Researcher: The site on FlaF, a flagellar biosynthesis regulatory protein from a Rhodospirillaceae bacterium, mixes exposed leucines and phenylalanines with charged and polar side chains. A binder has to cover the greasy parts without stranding polar groups away from water. Ours is a 77-residue minibinder.

The target sequence is: MTPVQGYNKANFVTSSERQLEAQALTHVALLMNQALIANDRDALVGMVTLNNRLWLFFYSQIESKQVILPPDVEKNIVNLVAYIMKVAPMAFSGDVNTIRSLVSINHHIAAGLSEGPADDARPSESATLSVGLSA

The starting binder is: MTPKEKLEKLLDYMERVEKEGDITPEVVDEAYLTLISIIRKARFNGDYDESTKKVKEKAQEKLQKFFEKVLEKIRKQ

Folding the sequences together gives this model.
Amino acid sequence: MTPVQGYNKANFVTSSERQLEAQALTHVALLMNQALIANDRDALVGMVTLNNRLWLFFYSQIESKQVILPPDVEKNIVNLVAYIMKVAPMAFSGDVNTIRSLVSINHHIAAGLSEGPADDARPSESATLSVGLSA
Amino acid sequence: MTPKEKLEKLLDYMERVEKEGDITPEVVDEAYLTLISIIRKARFNGDYDESTKKVKEKAQEKLQKFFEKVLEKIRKQ
Repeated sequence: MTPVQGYNKANFVTSSERQLEAQALTHVALLMNQALIANDRDALVGMVTLNNRLWLFFYSQIESKQVILPPDVEKNIVNLVAYIMKVAPMAFSGDVNTIRSLVSINHHIAAGLSEGPADDARPSESATLSVGLSA
Repeated sequence: MTPKEKLEKLLDYMERVEKEGDITPEVVDEAYLTLISIIRKARFNGDYDESTKKVKEKAQEKLQKFFEKVLEKIRKQ
């Protein structure tokens, strides 16, 4: 095997790193969903806090150039972080629809990371990605 | 400290937590973020050699077990 030309100097996320990120996203999504099912307000606050920490970590990695993404993907991830932070007070208050949205976002991003490059991480569950991404 | 030494310290930390029985969601979350940060920086700096990768695989395997234990505790509630 020849050395890999074009060493990953651009800090692109590798398959191994994507799998770990997907597992972290899935972990917190399962925790939030379980706290929601149990109607356990203290657990919900705790698990939403972990979710916010995870997404702020992703943001910090992009800001510090530890991760370099295609511009379109970076913009979508940054917009998603902004959404997650914007709705945090509603999630902390126990708003079921908001928490379900956070769970869905984590699962969608984790699925994209596990099967290949994630390209569109929009918060809407009902808006399919078939139109914009298929083009 | 080298990336390998950082990973070995993470493994030591997880082994202590396992022995003391304090595997919490917070521990699992922190360990995932720490592991990602170490390997990402190692790759960025060109320090991700085969011996480091072997320690990373051990850390990842331990973390998978921690993840499963947290899920098991939640299901029992």

Modeller: The binder's second helix lies across target Leu20, Leu50 and Phe57 and brings arginines to target Glu17 and Glu21. Its third helix runs from target Ser16 to Gln34. Every structure and outcome here is a computed prediction, and none has been measured in an experiment.

Researcher: How does Ile36→Ser + Phe44→Gly compare with the start?

Modeller: It is predicted to be strongly harmful. On the binder's second helix, Ile36 sits against target Leu20, Glu21 and Phe57, while Phe44 meets target Asn11. The mutant has no reliable placement on FlaF. Both mutations remove nonpolar bulk and glycine may loosen the helix, so either could be responsible.

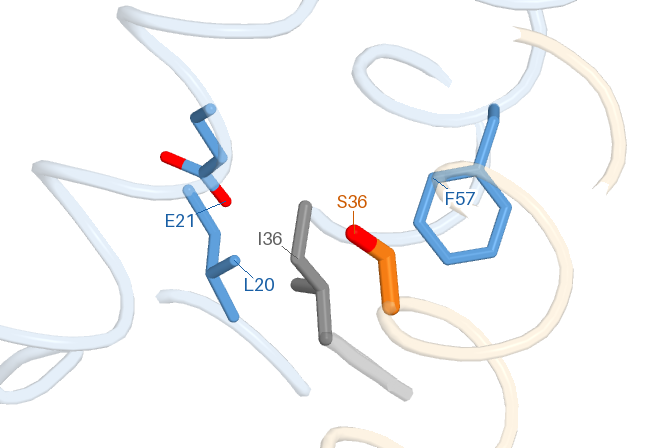
Ile36→Ser beside target Leu20, Glu21 and Phe57, with the old side chain gray, the new one orange and the target's residues blue. Throughout, dashed lines are the polar contacts of just the one model drawn; the description keeps to bonds found in a majority of the models.

Researcher: What about Arg40→Met + Leu71→Lys?

Modeller: That pair is computed to be very unfavorable. Binder Arg40, on the second helix, forms salt bridges with target Glu17 and Glu21 and a hydrogen bond to Gln61. Binder Leu71, on the third, rests on target Leu30. One mutation removes a paired charge and the other puts a charge beside a leucine, which may explain why no convincing complex emerges.

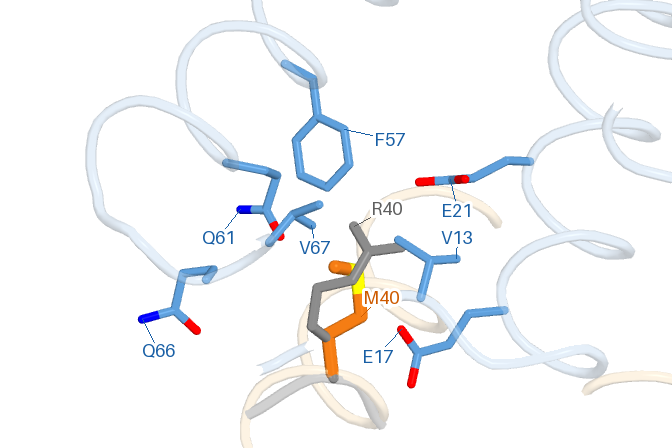
Arg40→Met laid onto the earlier design's pose, near target Glu17, Glu21 and Gln61.

Researcher: And Ile36→Trp + Arg43→Tyr?

Modeller: This mutant is predicted to be severely harmful. Binder Arg43, further along the second helix, normally touches target Thr14 and pairs with Glu17. Tyrosine lacks that charge, and tryptophan may be too large for isoleucine's space, but the docking is too uncertain to show either.

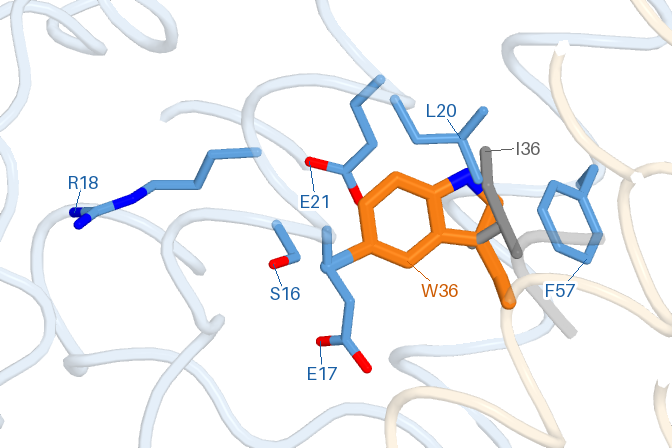
Ile36→Trp among target Glu17, Leu20, Glu21 and Phe57.

Researcher: What does Leu33→Met + Gln64→Lys do?

Modeller: It is computed to be favorable and becomes the best design so far, so both mutations carry forward. Binder Leu33, on the second helix, contacts target Phe57; methionine keeps that contact and also reaches target Leu54. Position 64, on the binder's third helix, only grazes target Gln23 before and after. Methionine's longer, flexible chain plausibly fits the hydrophobic patch better, though its effect is not isolated.

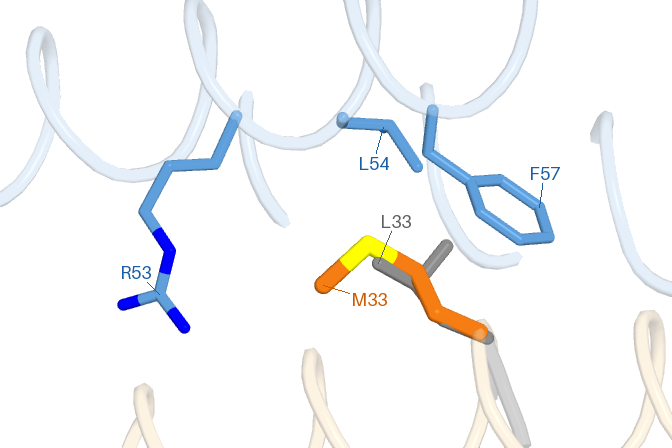
Leu33→Met with target Arg53, Leu54 and Phe57.

Researcher: On that background, what about Ile36→Glu?

Modeller: Glutamate is predicted to be highly harmful. Isoleucine's packing against target Leu20 and Phe57 gives way to an uncertain arrangement. A carboxylate there would probably lose its surrounding water and also face repulsion from target Glu21.

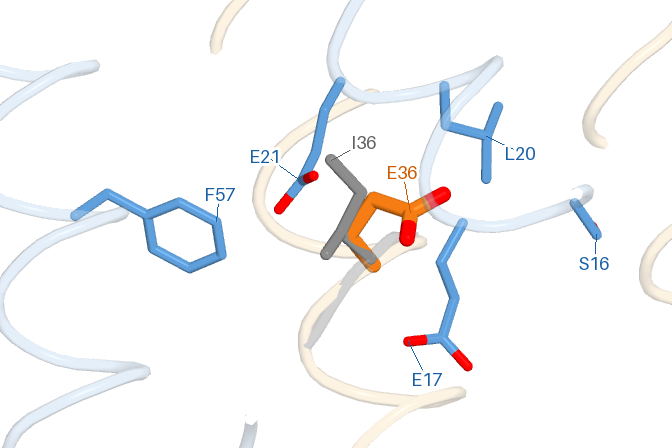
Ile36→Glu superimposed on the earlier pose, near target Leu20, Glu21 and Phe57.

Researcher: How does Pro25→Leu + Lys56→Ala fare?

Modeller: The combination is computed to be strongly unfavorable. Early in the binder's second helix, leucine keeps proline's contacts with target Leu31 and Met47 and adds Leu50. On the third helix, alanine gives up lysine's hydrogen bond to target Ser16. Binder Val28 also leaves target His27, and binder Met33 leaves target Leu54, so the added packing apparently fails to offset the losses.

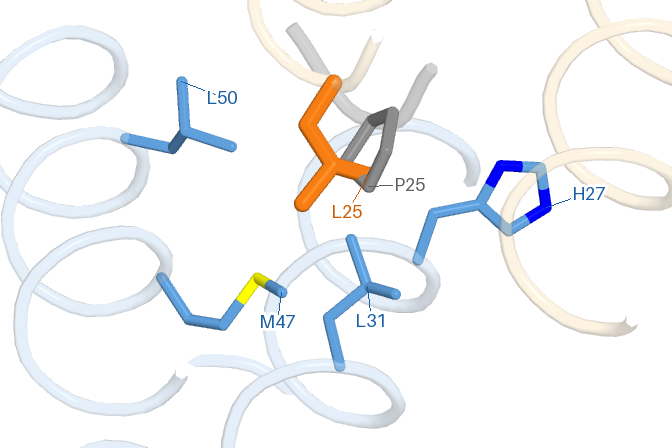
Pro25→Leu beside target His27, Leu31, Met47 and Leu50.

Researcher: What happens with Arg40→Lys + Leu71→Val?

Modeller: It is predicted to be harmful. Lysine keeps the salt bridge to target Glu21 and lies against Gln61 and Val67, but loses target Glu17 and Gln66. Valine still touches target Leu30, and binder Met33 gains target Arg53. Lysine's single charged tip may span the two glutamates less well than arginine's broad one, although the smaller valine could contribute.

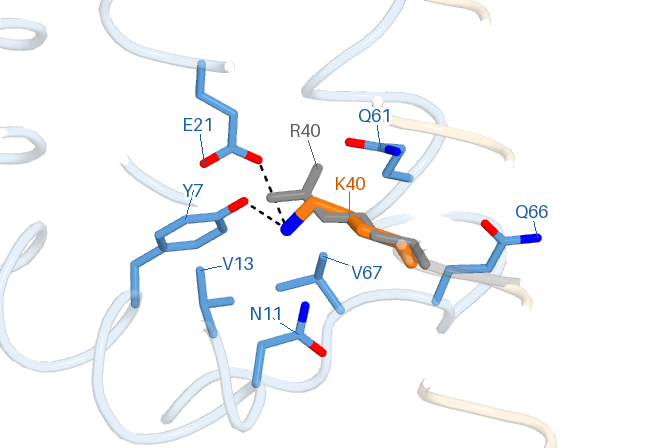
Arg40→Lys with target Glu21, Gln61, Gln66 and Val67.

Researcher: And Arg43→Met + Phe44→Tyr?

Modeller: This one is computed to be unfavorable. Methionine lies against target Thr14 and Glu17 but lacks arginine's salt bridge and its hydrogen bond to the target Phe12 backbone. Tyrosine loses target Asn11 and finds no stable partner. Contacts elsewhere are both gained and lost, so the missing polar links are only one possible cause.

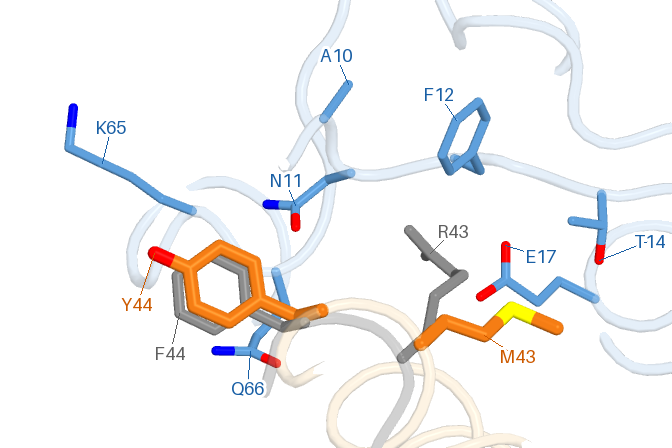
Arg43→Met + Phe44→Tyr near target Asn11, Phe12, Thr14 and Glu17.

Researcher: What about Gln60→Ser alone?

Modeller: That mutation is predicted to be very harmful. Gln60, on the binder's third helix, leans on target Leu20, and with serine the binder has no well-defined position. Serine is probably too short to cover the leucine. Even a polar side chain can supply packing through its carbon stem.

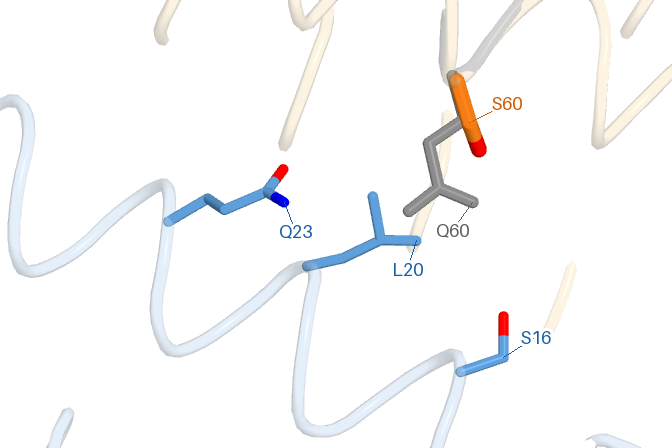
Gln60→Ser overlaid on the earlier pose, with target Ser16, Leu20 and Gln23.

Researcher: How about Arg43→Met + Lys56→Arg?

Modeller: Together they are computed to be highly unfavorable. Methionine touches only target Val13, replacing links to target Phe12, Thr14 and Glu17. Binder Arg56 merely brushes target Ser16, where lysine makes a hydrogen bond. Polar interactions disappear at both positions, and either loss could matter.

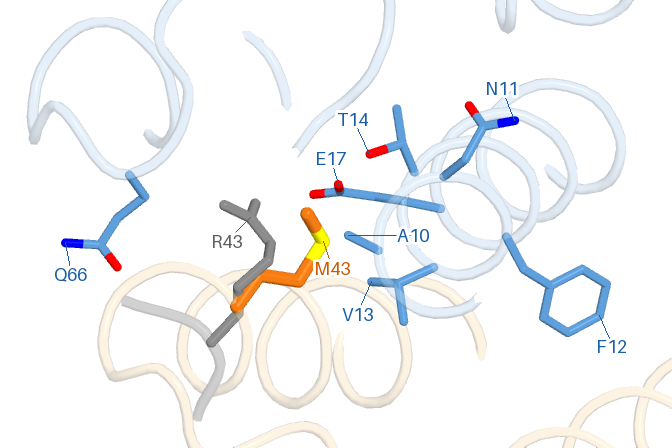
Arg43→Met beside target Phe12, Val13, Thr14 and Glu17.

Researcher: What comes of Pro25→Leu + Arg40→Asn?

Modeller: The mutant is predicted to be strongly harmful. It replaces the proline against target Leu31 and Met47 and the arginine bridging target Glu17 and Glu21. No dependable complex results, so the contacts cannot tell us which change is responsible.

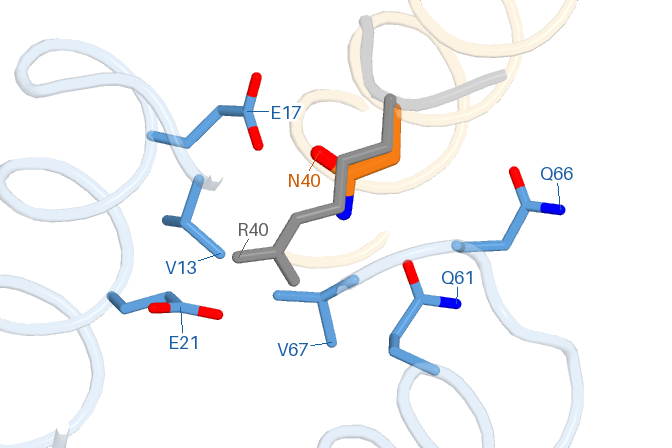
Arg40→Asn placed on the earlier pose, near target Glu17, Glu21 and Gln61.

Researcher: And Leu35→Lys?

Modeller: Lysine is computed to be very unfavorable. Leu35, on the binder's second helix, helps cover target Leu20, and the mutant cannot be placed with confidence. A charged tip is presumably a poor substitute in a contact between two leucines.

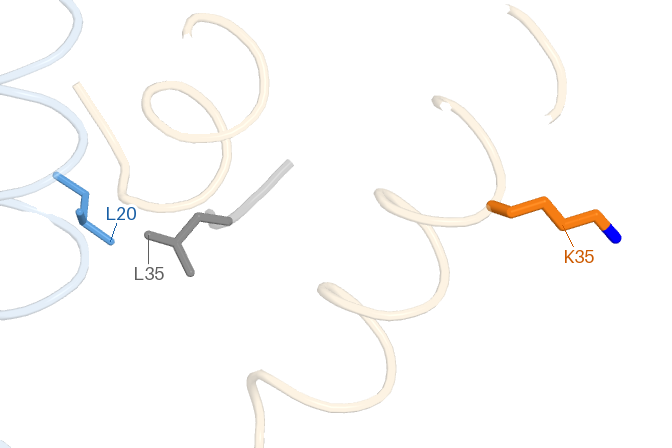
Leu35→Lys laid onto the earlier pose beside target Leu20.

Researcher: What does Ile36→Val + Lys64→Met give?

Modeller: It is predicted to be severely harmful. Binder Ile36 nestles against target Leu20, Glu21 and Phe57, whereas binder Lys64 hardly reaches target Gln23; the mutant's contacts are unresolved. I suspect that losing even one carbon at position 36 matters, but the methionine cannot be ruled out.

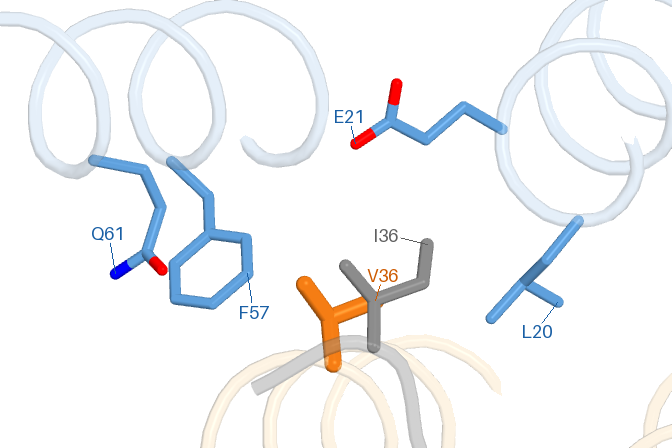
Ile36→Val with target Leu20, Glu21, Phe57 and Gln61.

Researcher: How does Met33→Leu + Phe67→Gln compare?

Modeller: That pair is computed to be unfavorable. Restoring leucine drops the contact with target Leu54 while keeping Phe57. On the binder's third helix, glutamine still meets target His27, but without phenylalanine's ring. Among other shifts, binder Ser37 loses target Phe57. Thinner hydrophobic coverage at either mutated position could explain the result.

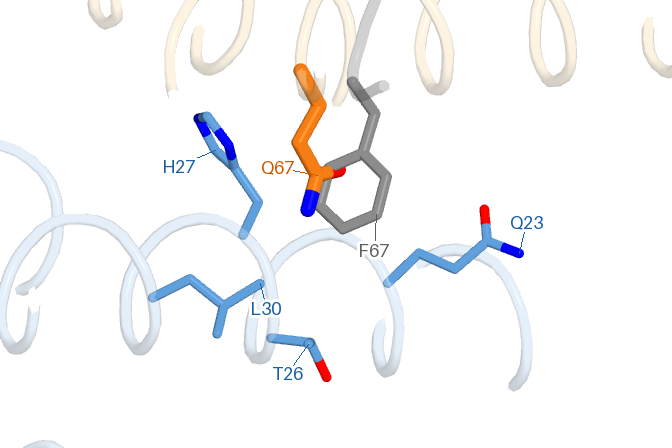
Phe67→Gln near target Gln23, Thr26, His27 and Leu30.

Researcher: What about Tyr32→Phe + Phe44→Val?

Modeller: This is predicted to be very harmful. Tyr32, on the binder's second helix, lies over target Leu20, Gln23 and Ala24 and hydrogen-bonds to Gln23. Phenylalanine lacks the hydroxyl, and valine may fall short of target Asn11. With no trustworthy arrangement for the mutant, both explanations remain open.

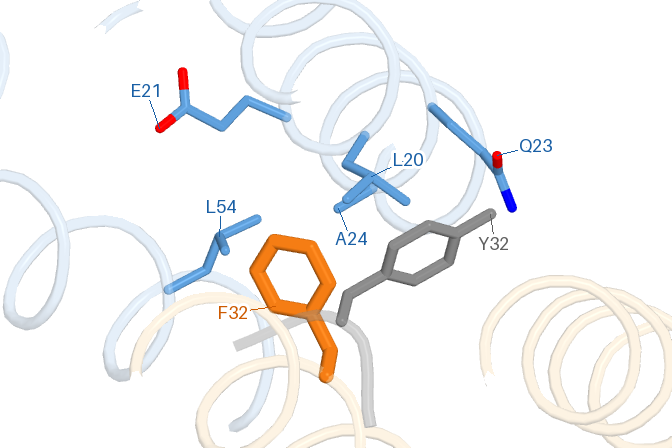
Tyr32→Phe beside target Leu20, Gln23 and Ala24.

Researcher: And Tyr32→Ser + Arg40→Tyr?

Modeller: Those mutations are computed to be strongly unfavorable. Serine removes the ring covering target Leu20 and Ala24, while tyrosine cannot form arginine's salt bridges to target Glu17 and Glu21 and may crowd the site. The binder's position again becomes uncertain.

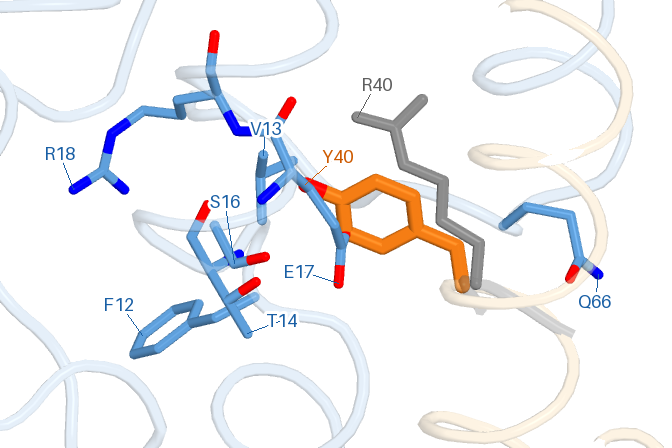
Arg40→Tyr superimposed on the earlier pose, near target Val13, Glu17 and Gln66.

Researcher: What happens with Asp29→Val?

Modeller: Valine is predicted to be helpful, and it joins Met33 and Lys64 in the best design so far. Both side chains, on the binder's second helix, rest on target Leu50. The starting design's salt bridge from Asp29 to target Arg53 is already absent, so valine probably gives the leucine a nonpolar neighbor at little cost. Binder Tyr32 also gains a hydrogen bond to target His27, although some packing is lost, including its own against target Leu20.

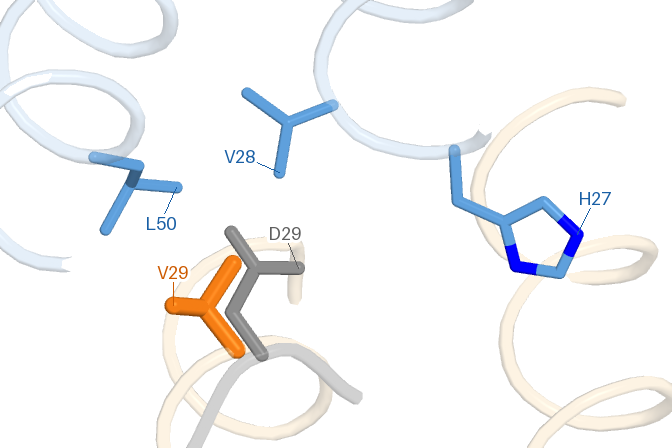
Asp29→Val with target His27, Val28 and Leu50.

Researcher: From there, what does Lys64→Glu do?

Modeller: The charge reversal is predicted to be harmless, leaving things about the same, so Lys64 stays. Lysine only skims target Gln23 and His27, while glutamate hydrogen-bonds to Gln23. That bond may simply replace one with water, yielding little net benefit.

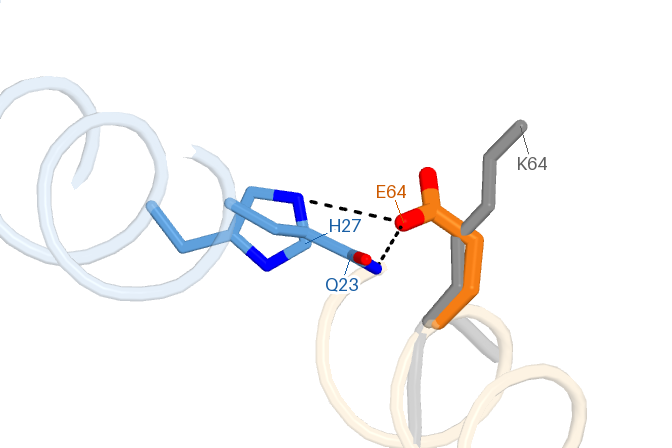
Lys64→Glu beside target Gln23 and His27.

Researcher: How does Arg40→Asn + Ile74→Ala fare?

Modeller: It is computed to be favorable, and both mutations are kept. Asparagine retains the hydrogen bond to target Gln61 but gives up the salt bridges to Glu17 and Glu21. Late in the binder's third helix, alanine scarcely reaches target Gln34, which isoleucine packs against. Binder Arg43 and Arg75 lose hydrogen bonds, while binder Ser37 gains target Phe57 and binder Val70 gains target Leu31. Smaller side chains may let the helices settle, though the contacts do not fully explain the gain. Arg40→Asn also appears in the strongly harmful mutant with Pro25→Leu, so partner or background seems to matter, and neither mutation earns the credit alone.

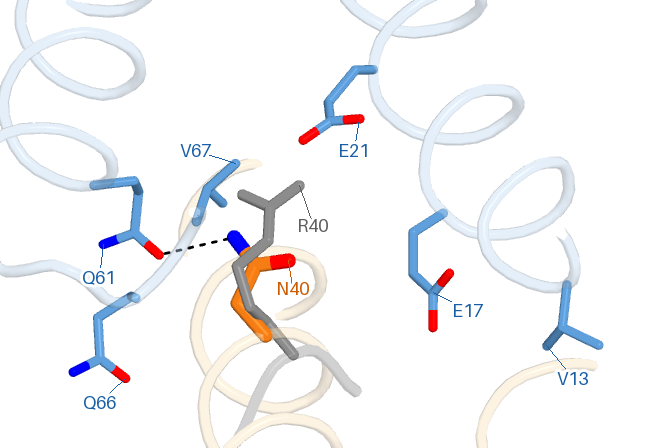
Arg40→Asn with target Glu17, Glu21, Gln61 and Gln66.

Researcher: Which design is best overall?

Modeller: That last mutant, carrying Asp29→Val + Leu33→Met + Arg40→Asn + Gln64→Lys + Ile74→Ala. Relative to the start, the set is computed to be strongly favorable, with a confidently predicted interface.

Its sequence is: MTPKEKLEKLLDYMERVEKEGDITPEVVVEAYMTLISIINKARFNGDYDESTKKVKEKAQEKLKKFFEKVLEKARKQ

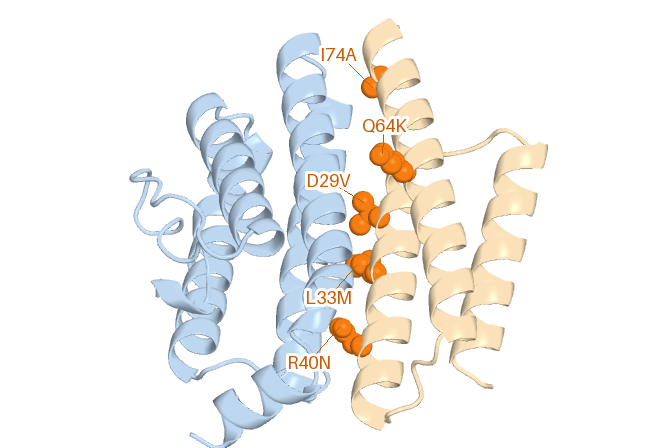
The whole final complex, with the target pale blue, the binder pale orange and side chains that differ from the start as orange spheres.

Researcher: So what does this target want from a binder?

Modeller: The predictions favor close coverage of target Leu20 and Phe57, using leucine at binder position 35, isoleucine at 36 and the reach of glutamine at 60. They also favor nonpolar Val29 against target Leu50 and, less certainly, flexible Met33 against target Leu54 and Phe57.

Around that core, paired mutations suggest keeping binder Tyr32 for its ring and hydrogen bonds, Arg43 for its charge beside target Glu17, and Pro25, Lys56 and Phe67. Binder position 40 can be a small amide bonding to target Gln61, at least alongside Ala74 and Val29, and position 64 accepts either charge.

The predictions argue against charges at binder positions 35 and 36, shortening position 60, and probably any change of size at 36. They favor a well-fitted hydrophobic center with selected polar partners, and an extra salt bridge or hydrogen bond does not by itself imply stronger predicted binding.